The target was the DNA-binding protein Tfx from Methanothermobacter.

Target sequence: MSKKTFLTERQKTVLEMRERGWSQKKIARELKTTRQNVSAIERKAMENIEKSRNTLDFVKFLKSPVRILCRRGDTLDEIIKRLLEESNKEGIHVIHDSITLAFLIREKASHRIVHRVVKSDFEIGVTRDGEIIVDLNS

Starting nanobody, numbered sequentially along the chain: QVQLQESGGGLVQPGGSLRLSCAASGFISIFTTMSWVRQAPGEGREWVSSIRLIGGYTYYADSVKGRFTIARDNVKNTLYLLMDSLKSDDTAVYYCARFSFSGGVLSWGQGTQVTVSS

This is the structural model for those sequences.
């Protein structure tokens, strides 16, 4: 028996067809519905998937042995230096090189970093496996 | 293993236009985000634009919003970046990249040079 998820069976079916390369139009014909309805099913499925990912990321953040508070005015270079230093103190190897780490932090922090400077506070967690989690809820 | 190959870069005058292409070899999951990332000389990599394959949602850095357009041709398995109103600040190597659903980088392309100079 398959494990329960937050996806409905119809959502799973649409995602499987899309993963096989089917267009929304082709799926609509197969399922005898409209392209607009297929699009709506996909949108809701993605919302459920995103919420599930956010939930798991929050748990990972809570369990992170290293947490770095990034304050307005901090530079990205300073943040990365502190992150690597604190991770080393905990015996944790961060799984990304500094170039990739800089890129990922900026992407995950969204508009809270502009021109490599923090514009509003956020936190970064480092998991025991060396993964980074950016928490924008602080 | 999906490989990414960029093309379409070149020398262009300020105010000019270019279209970058990124051909992907192999299947790309609908849970992938495809992105353009650029690197100017002496600087780190800067995110430019992304498209989330499921839903087709597009995102742009503030510095390029209104001037650049990201698009994907599912049939040709090719990602595009249409760049209009180019400025000298847009001079960089442009990389195509694949990102996982959880936000990790899956792979980078080789890059294509864009030079905006009078």
């Amino acid at each position: 028996m398959s494990k329960k998820t937050f996806l409905t069976e119809r959502q799973k079916t649409v995602l499987e067809m899309r993963e096989r390369g089917w267009s929304q139009k082709k799926i609509a014909r197969e399922l005898k519905t409209t392209r607009q309805n297929v699009s709506a099913i996909e949108r809701k499925a993605m919302e459920n998937i995103e919420k599930s990912r956010n939930t798991l990321d929050f748990v990972k953040f809570l369990k992170s042995p290293v947490r770095i508070l990034c304050r307005r005015g901090d530079t990205l270079d300073e943040i990365i230096k502190r992150l690597l230093e604190e991770s080393n103190k905990e015996g944790i190897h961060v799984i990304h090189d500094s170039i990739t780490l800089a890129f990922l932090i900026r992407e995950k922090a969204s508009h809270r970093i502009v021109h490599r400077v923090v514009k509003s506070d956020f936190e970064i967690g480092v998991t025991r496996d060396g993964e980074i989690i950016v928490d924008l809820n602080s | 293993q999906v490989q990414l190959q960029e093309s379409g870069g070149g020398l262009v005058q300020p105010g000019g236009s270019l279209r970058l292409s990124c051909a992907a070899s192999g299947f790309i999951s609908i849970f992938t985000t495809m992105s353009w990332v650029r690197q100017a000389p002496g600087e780190g990599r800067e995110w430019v634009s992304s498209i989330r394959l499921i839903g087709g949602y597009t995102y742009y850095a503030d510095s390029v919003k209104g001037r650049f357009t990201i698009a994907r041709d599912n049939v040709k398995n090719t990602l595009y970046l249409l760049m209009d109103s180019l400025k000298s600040d847009d001079t960089a190597v442009y990389y195509c990249a694949r990102f996982s659903f959880s936000g990790g980088v899956l792979s980078w392309g080789q890059g294509t040079q864009v030079t905006v100079s009078s």

All structures and effects on binding described here were computed, and none was tested by experiment.

The first step combined I54L and S102R in the binder and ranked about level with the starting design, which remained the parent. In CDR2, leucine lay against target L15, E42 and M46, just as the similarly sized isoleucine had. In CDR3, S102 had grazed target R53 and K108, whereas arginine grazed target H96. The binder also shifted, gaining a salt bridge from its R52 to target E50 but losing some framework contacts with target F103 and R106, so gains and losses may have offset each other.

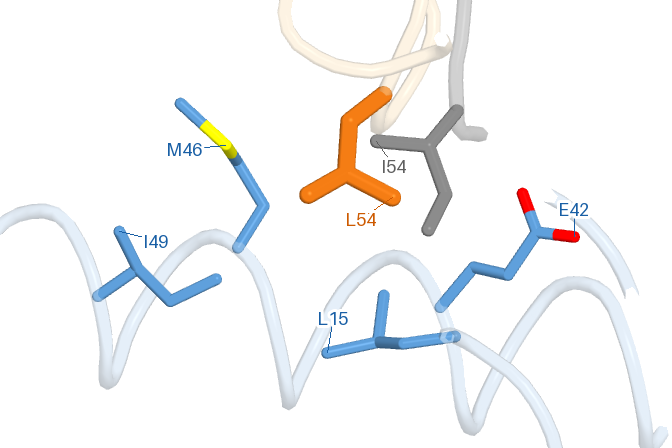
Binder I54L beside target L15, E42, M46 and I49, with the old side chain in gray, the new one in orange and target residues in blue. Throughout, dashed lines are the polar contacts of just the one model drawn; a bond that most other predictions lack is treated as absent in the text.

I30A with F101L was predicted to destabilize the complex greatly. Binder I30, in CDR1, had rested against target R18 and E19, and binder F101, in CDR3, against target M46, I49 and R53. The variant could not be placed reliably on the target. Both substitutions reduced nonpolar surface, a plausible cause, though their effects could not be separated.

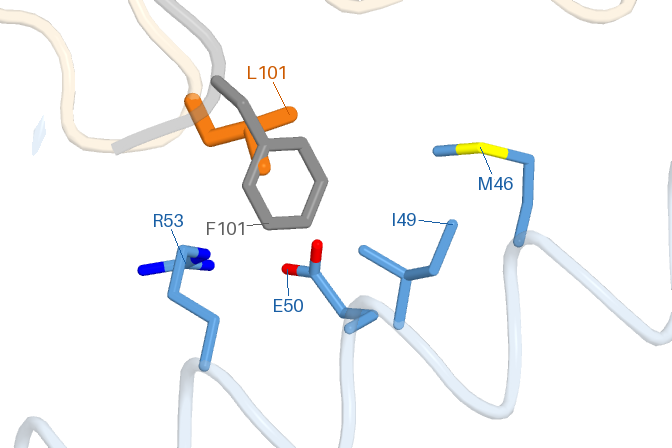
Binder F101L laid onto the parent's pose, with target M46, I49, E50 and R53.

Step 3 paired S29T with F101Y and came out far behind in the prediction. Binder S29 had formed a hydrogen bond to target E19. Threonine kept the hydroxyl but added a methyl group, while tyrosine brought a hydroxyl to the ring beside target M46 and I49. Either addition might have crowded its site, but there was no dependable model of the complex to show it.

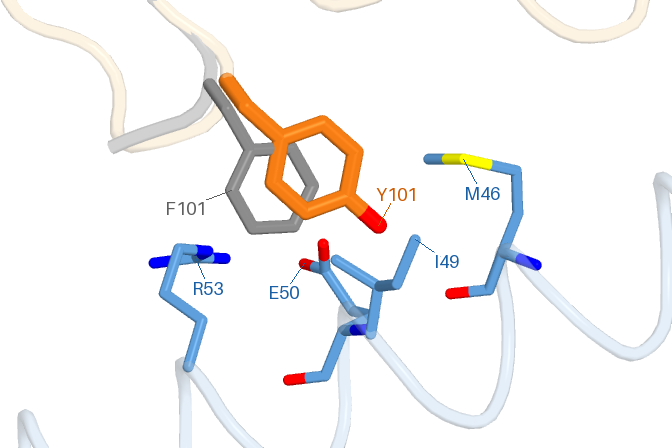
Binder F101Y overlaid on the parent's pose, near target M46, I49, E50 and R53.

Next, I54E with F101Y ranked far lower than the parent, and the binding orientation became uncertain. Glutamate would have placed a negative charge beside target E42 and the nonpolar L15 and M46, a likely mismatch. F101Y had now appeared in two poor variants, which cast suspicion on it without isolating its effect.

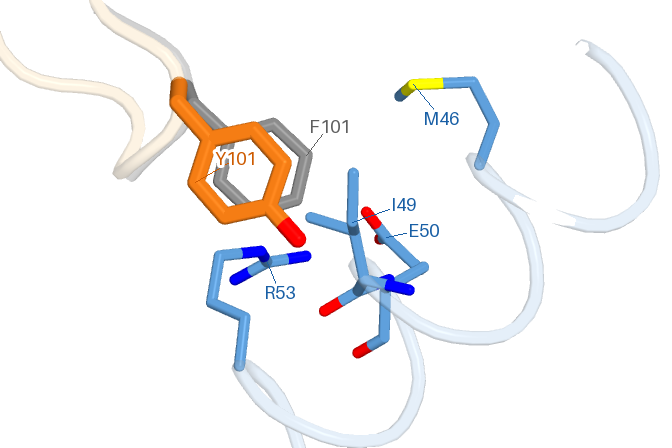
Target M46, I49, E50 and R53 around binder F101Y, shown in the parent's pose.

The pair S29R and S102R was computed to be strongly unfavorable, with no well-defined complex. Since S102R had been tolerated alongside I54L, S29R was the likelier cause. Arginine could in principle have paired with target E19, but it may have been too long for a spot where serine already reached that residue.

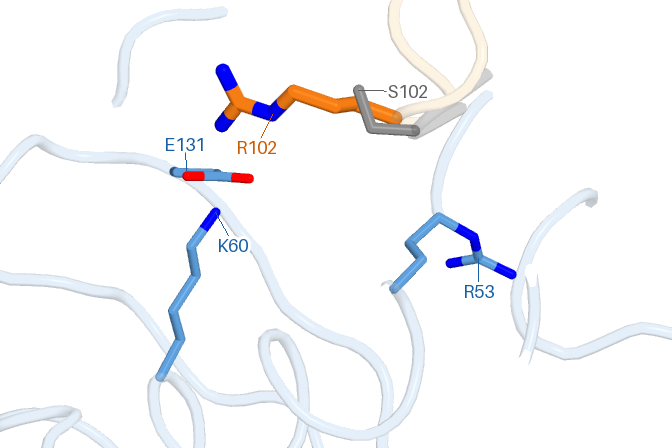
Binder S102R laid onto the parent's pose, with target R53, K60 and E131.

Step 6 introduced F99R and G104Q in CDR3 and ranked higher, so this variant became the parent. Arginine kept the contact that phenylalanine had made with target F103 and added a salt bridge to target E107, although it also approached the positive target K108. Glutamine lightly touched target H96, where glycine had had no steady partner. Elsewhere, binder E46 met target R106, and binder R52 paired with target E50 while lying near the like-charged target R53. The new salt bridges plausibly outweighed the repulsions, but neither substitution could be credited alone.

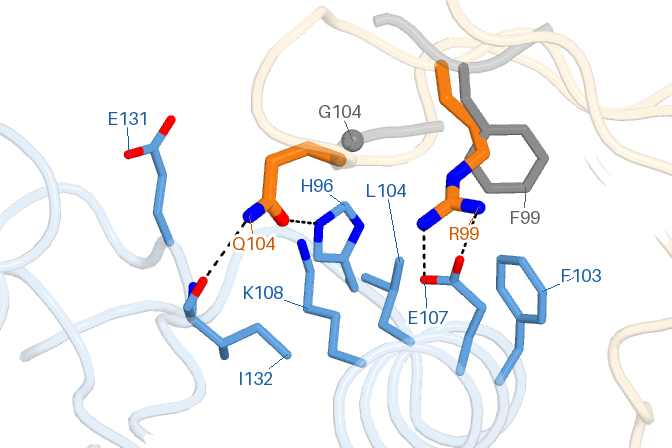
Binder F99R and G104Q among target residues including H96, F103, E107 and K108.

On this parent, F27Q with R99N came out far behind in the prediction. Binder F27 had only brushed target E19, whereas binder R99 had engaged target F103 and E107. Short, neutral asparagine could not have kept the salt bridge, which suggested one cause, although the variant's placement was too uncertain to confirm it.

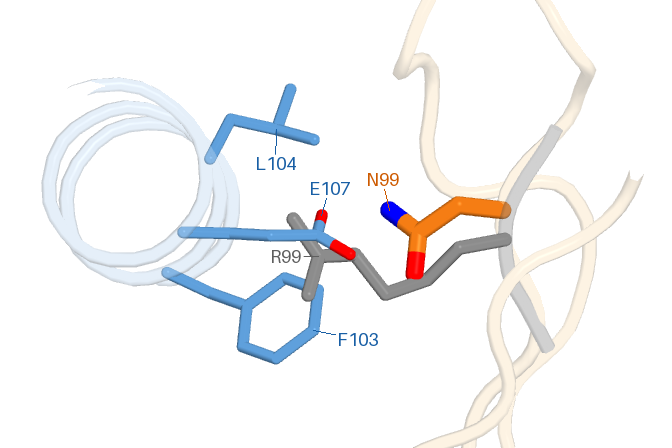
Binder R99N with target F103, L104 and E107.

In step 8, F31G and S102T were predicted to destabilize the complex severely, and no reliable arrangement emerged. In the parent, binder F31 leaned on target E19, while binder S102 made only glancing contacts. Replacing an aromatic ring with flexible glycine was the more drastic change and may have loosened CDR1.

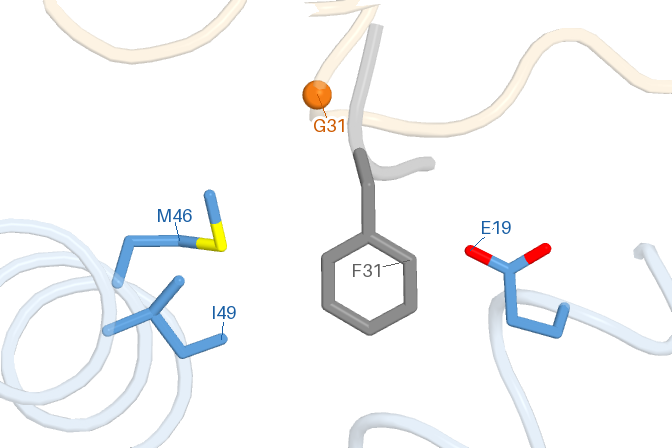
Binder F31G with target E19, M46 and I49.

The neighboring CDR2 substitutions I54L and G55Y ranked far lower, leaving no trustworthy model of the interface. Leucine had preserved the contacts of binder position 54 in the first step, so G55Y was more suspect. That glycine sat at the edge of contact with target E42, where a large ring may not have fitted or the loop may have needed glycine's backbone freedom.

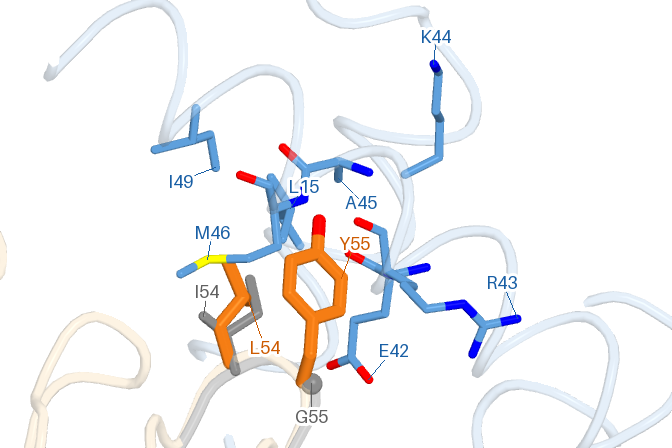
Binder I54L and G55Y in the parent's pose, near target residues including L15, E42, R43 and M46.

Step 10, F31Y with F101D, was computed to be highly unfavorable. Tyrosine added a hydroxyl to the ring beside target E19, and aspartate replaced the ring that had covered target M46, I49 and R53. Any attraction to that arginine was probably poor compensation for lost packing and a charge beside nonpolar side chains, but the new contacts could not be established.

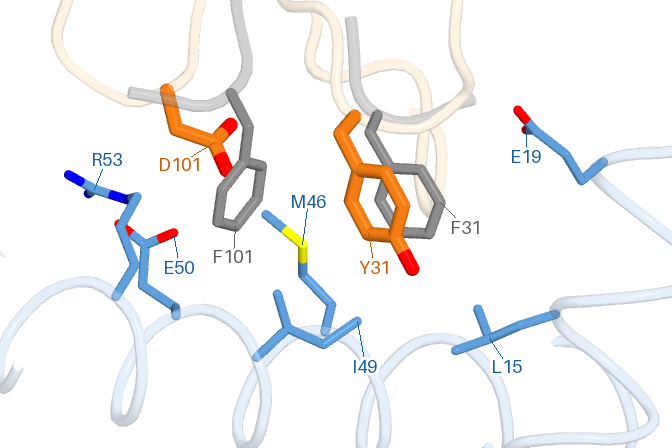
Binder F101D and F31Y overlaid on the parent's pose, with target L15, E19, M46, I49, E50 and R53.

I30L with Y57Q left the ranking essentially unchanged, and the parent was kept. Leucine retained the contact with target R18 and the backbone hydrogen bond to target E19, though it no longer packed against the latter. Glutamine gave up the tyrosine's contact with target R43. Among other small changes, binder Q104 reached target E131, while framework contacts with target T100 and R106 lapsed. The losses appeared to be minor or compensated.

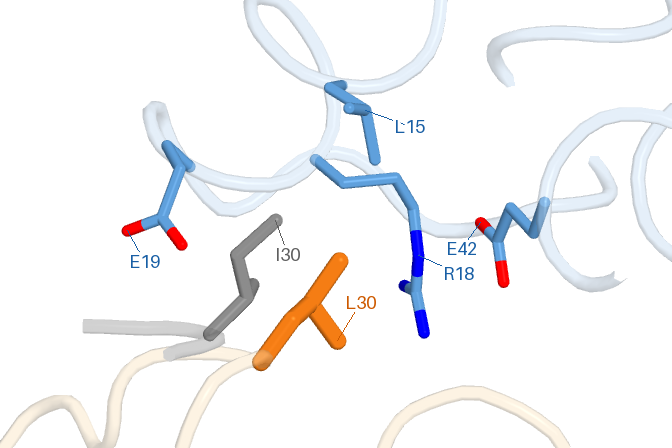
Binder I30L with target L15, R18, E19 and E42.

Step 12 brought in L53E and R99Y, which together were predicted to stabilize the complex greatly and were carried forward. Binder L53 had lacked a steady partner, but glutamate formed a salt bridge with target R18. Tyrosine lay against target E107 and hydrogen-bonded to it, giving up the arginine's salt bridge and its contact with target F103 but removing a positive charge near target K108.

The rest of CDR3 adjusted too. Binder S102 and Q104 engaged target E131, and binder G103 gained a backbone hydrogen bond to target K108, although binder F101 lost touch with target M46. Better charge matching and a better-seated loop could both have contributed, with the share of each substitution unknown.

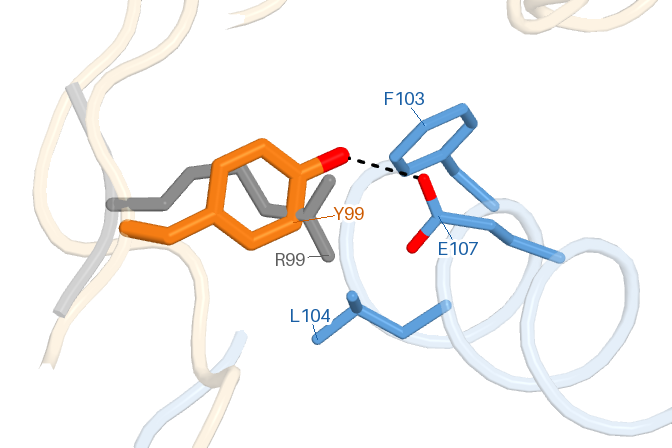
Binder R99Y with target F103, L104 and E107.

From the new parent, I54F with Q104G ranked lower. Phenylalanine kept the contacts with target L15, E42 and M46 and extended to target A45 and I49. Binder Q104, however, had nestled against target I95 and E131 and hydrogen-bonded to target H96 and the backbone of target I132. Glycine merely skimmed target H96 and L104, and the bond from binder S102 to target E131 also vanished. Losing this network probably outweighed any benefit from the larger ring.

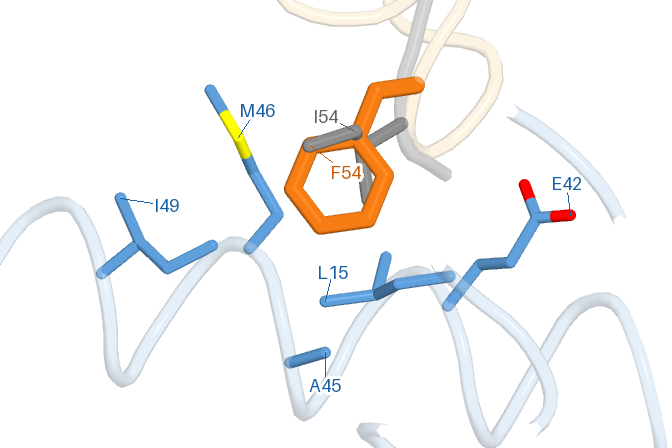
Binder I54F with target L15, E42, A45, M46 and I49.

S29R with Q104N came out far behind in the prediction, without a settled binding mode. Asparagine offered the same amide as glutamine on a shorter arm, perhaps too short to bridge target H96 and I132. S29R had also been part of a poor variant in step 5, so either substitution could have been responsible.

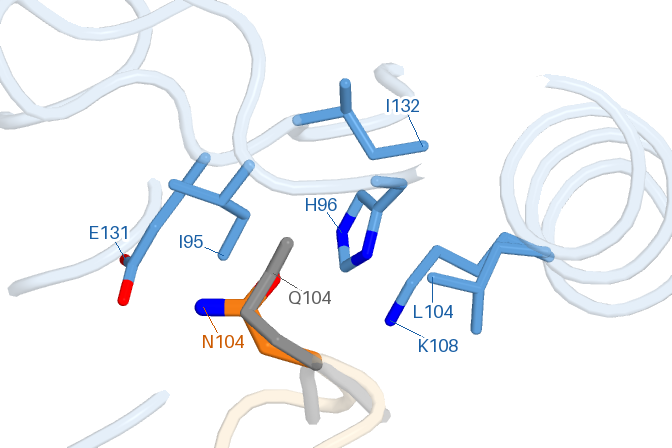
Binder Q104N laid onto the parent's pose, with target residues including I95, H96, E131 and I132.

Step 15 combined G55T with G103V and was computed to be strongly unfavorable. Both binder glycines had made backbone hydrogen bonds, G55 to target E42 and R43, and G103 to target K108. Threonine found no steady partner, and valine instead lay against target F103. The binder shifted, and its R45 lost hold of target F103 and R106. Side chains at these positions may have prevented the close approach of the loop backbones.

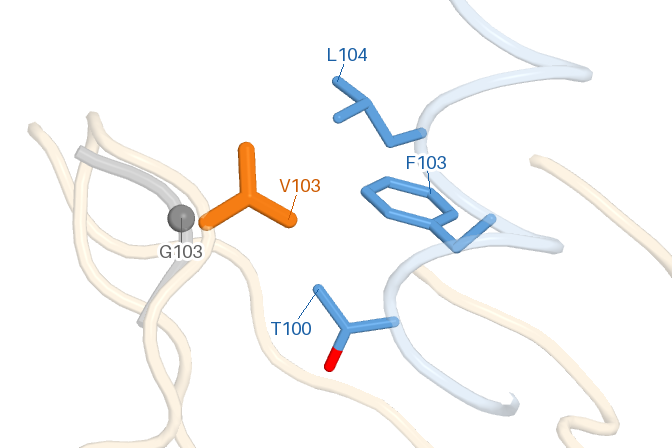
Binder G103V with target T100, F103 and L104, the parent being laid onto the variant's pose.

The best design overall came from step 12. It differed from the start by L53E, F99Y and G104Q and ranked far higher, with a confidently predicted interface.

Final sequence: QVQLQESGGGLVQPGGSLRLSCAASGFISIFTTMSWVRQAPGEGREWVSSIREIGGYTYYADSVKGRFTIARDNVKNTLYLLMDSLKSDDTAVYYCARYSFSGQVLSWGQGTQVTVSS

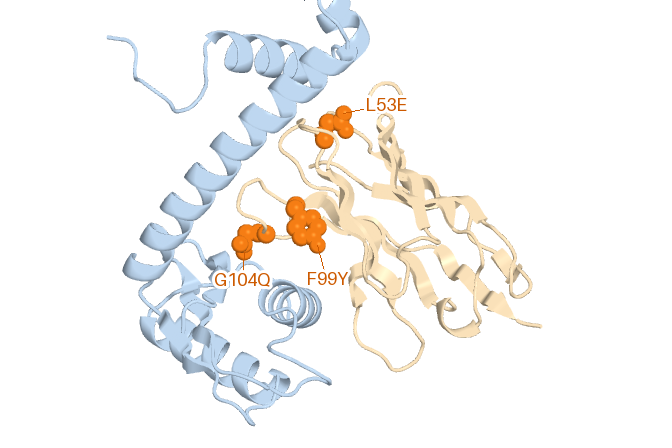
The whole final complex, with the target in pale blue, the binder in pale orange and side chains that differ from the start as orange spheres.

Against this target, the predictions favored nonpolar packing bordered by well-matched polar groups. The packing came from a hydrophobic side chain at binder position 54 against target L15 and M46, phenylalanine at binder 101 against target I49 and R53, and binder V37, R45, W47, V105 and W108 around target F103. Target E19 was held by CDR1, with a small hydrogen-bonding residue at 29, an aliphatic one at 30 and aromatic rings at 27 and 31. The preferred polar partners were glutamate at binder 53 for target R18, tyrosine at binder 99 for target E107, and glutamine at binder 104 for target H96 and I132.

The predictions disfavored variants that replaced binder G55, G103 or F101, put arginine at 29, placed an acid at 54, removed the ring at 31 or shortened Q104. Because every substitution came with a partner, each of these single-position preferences remained an inference.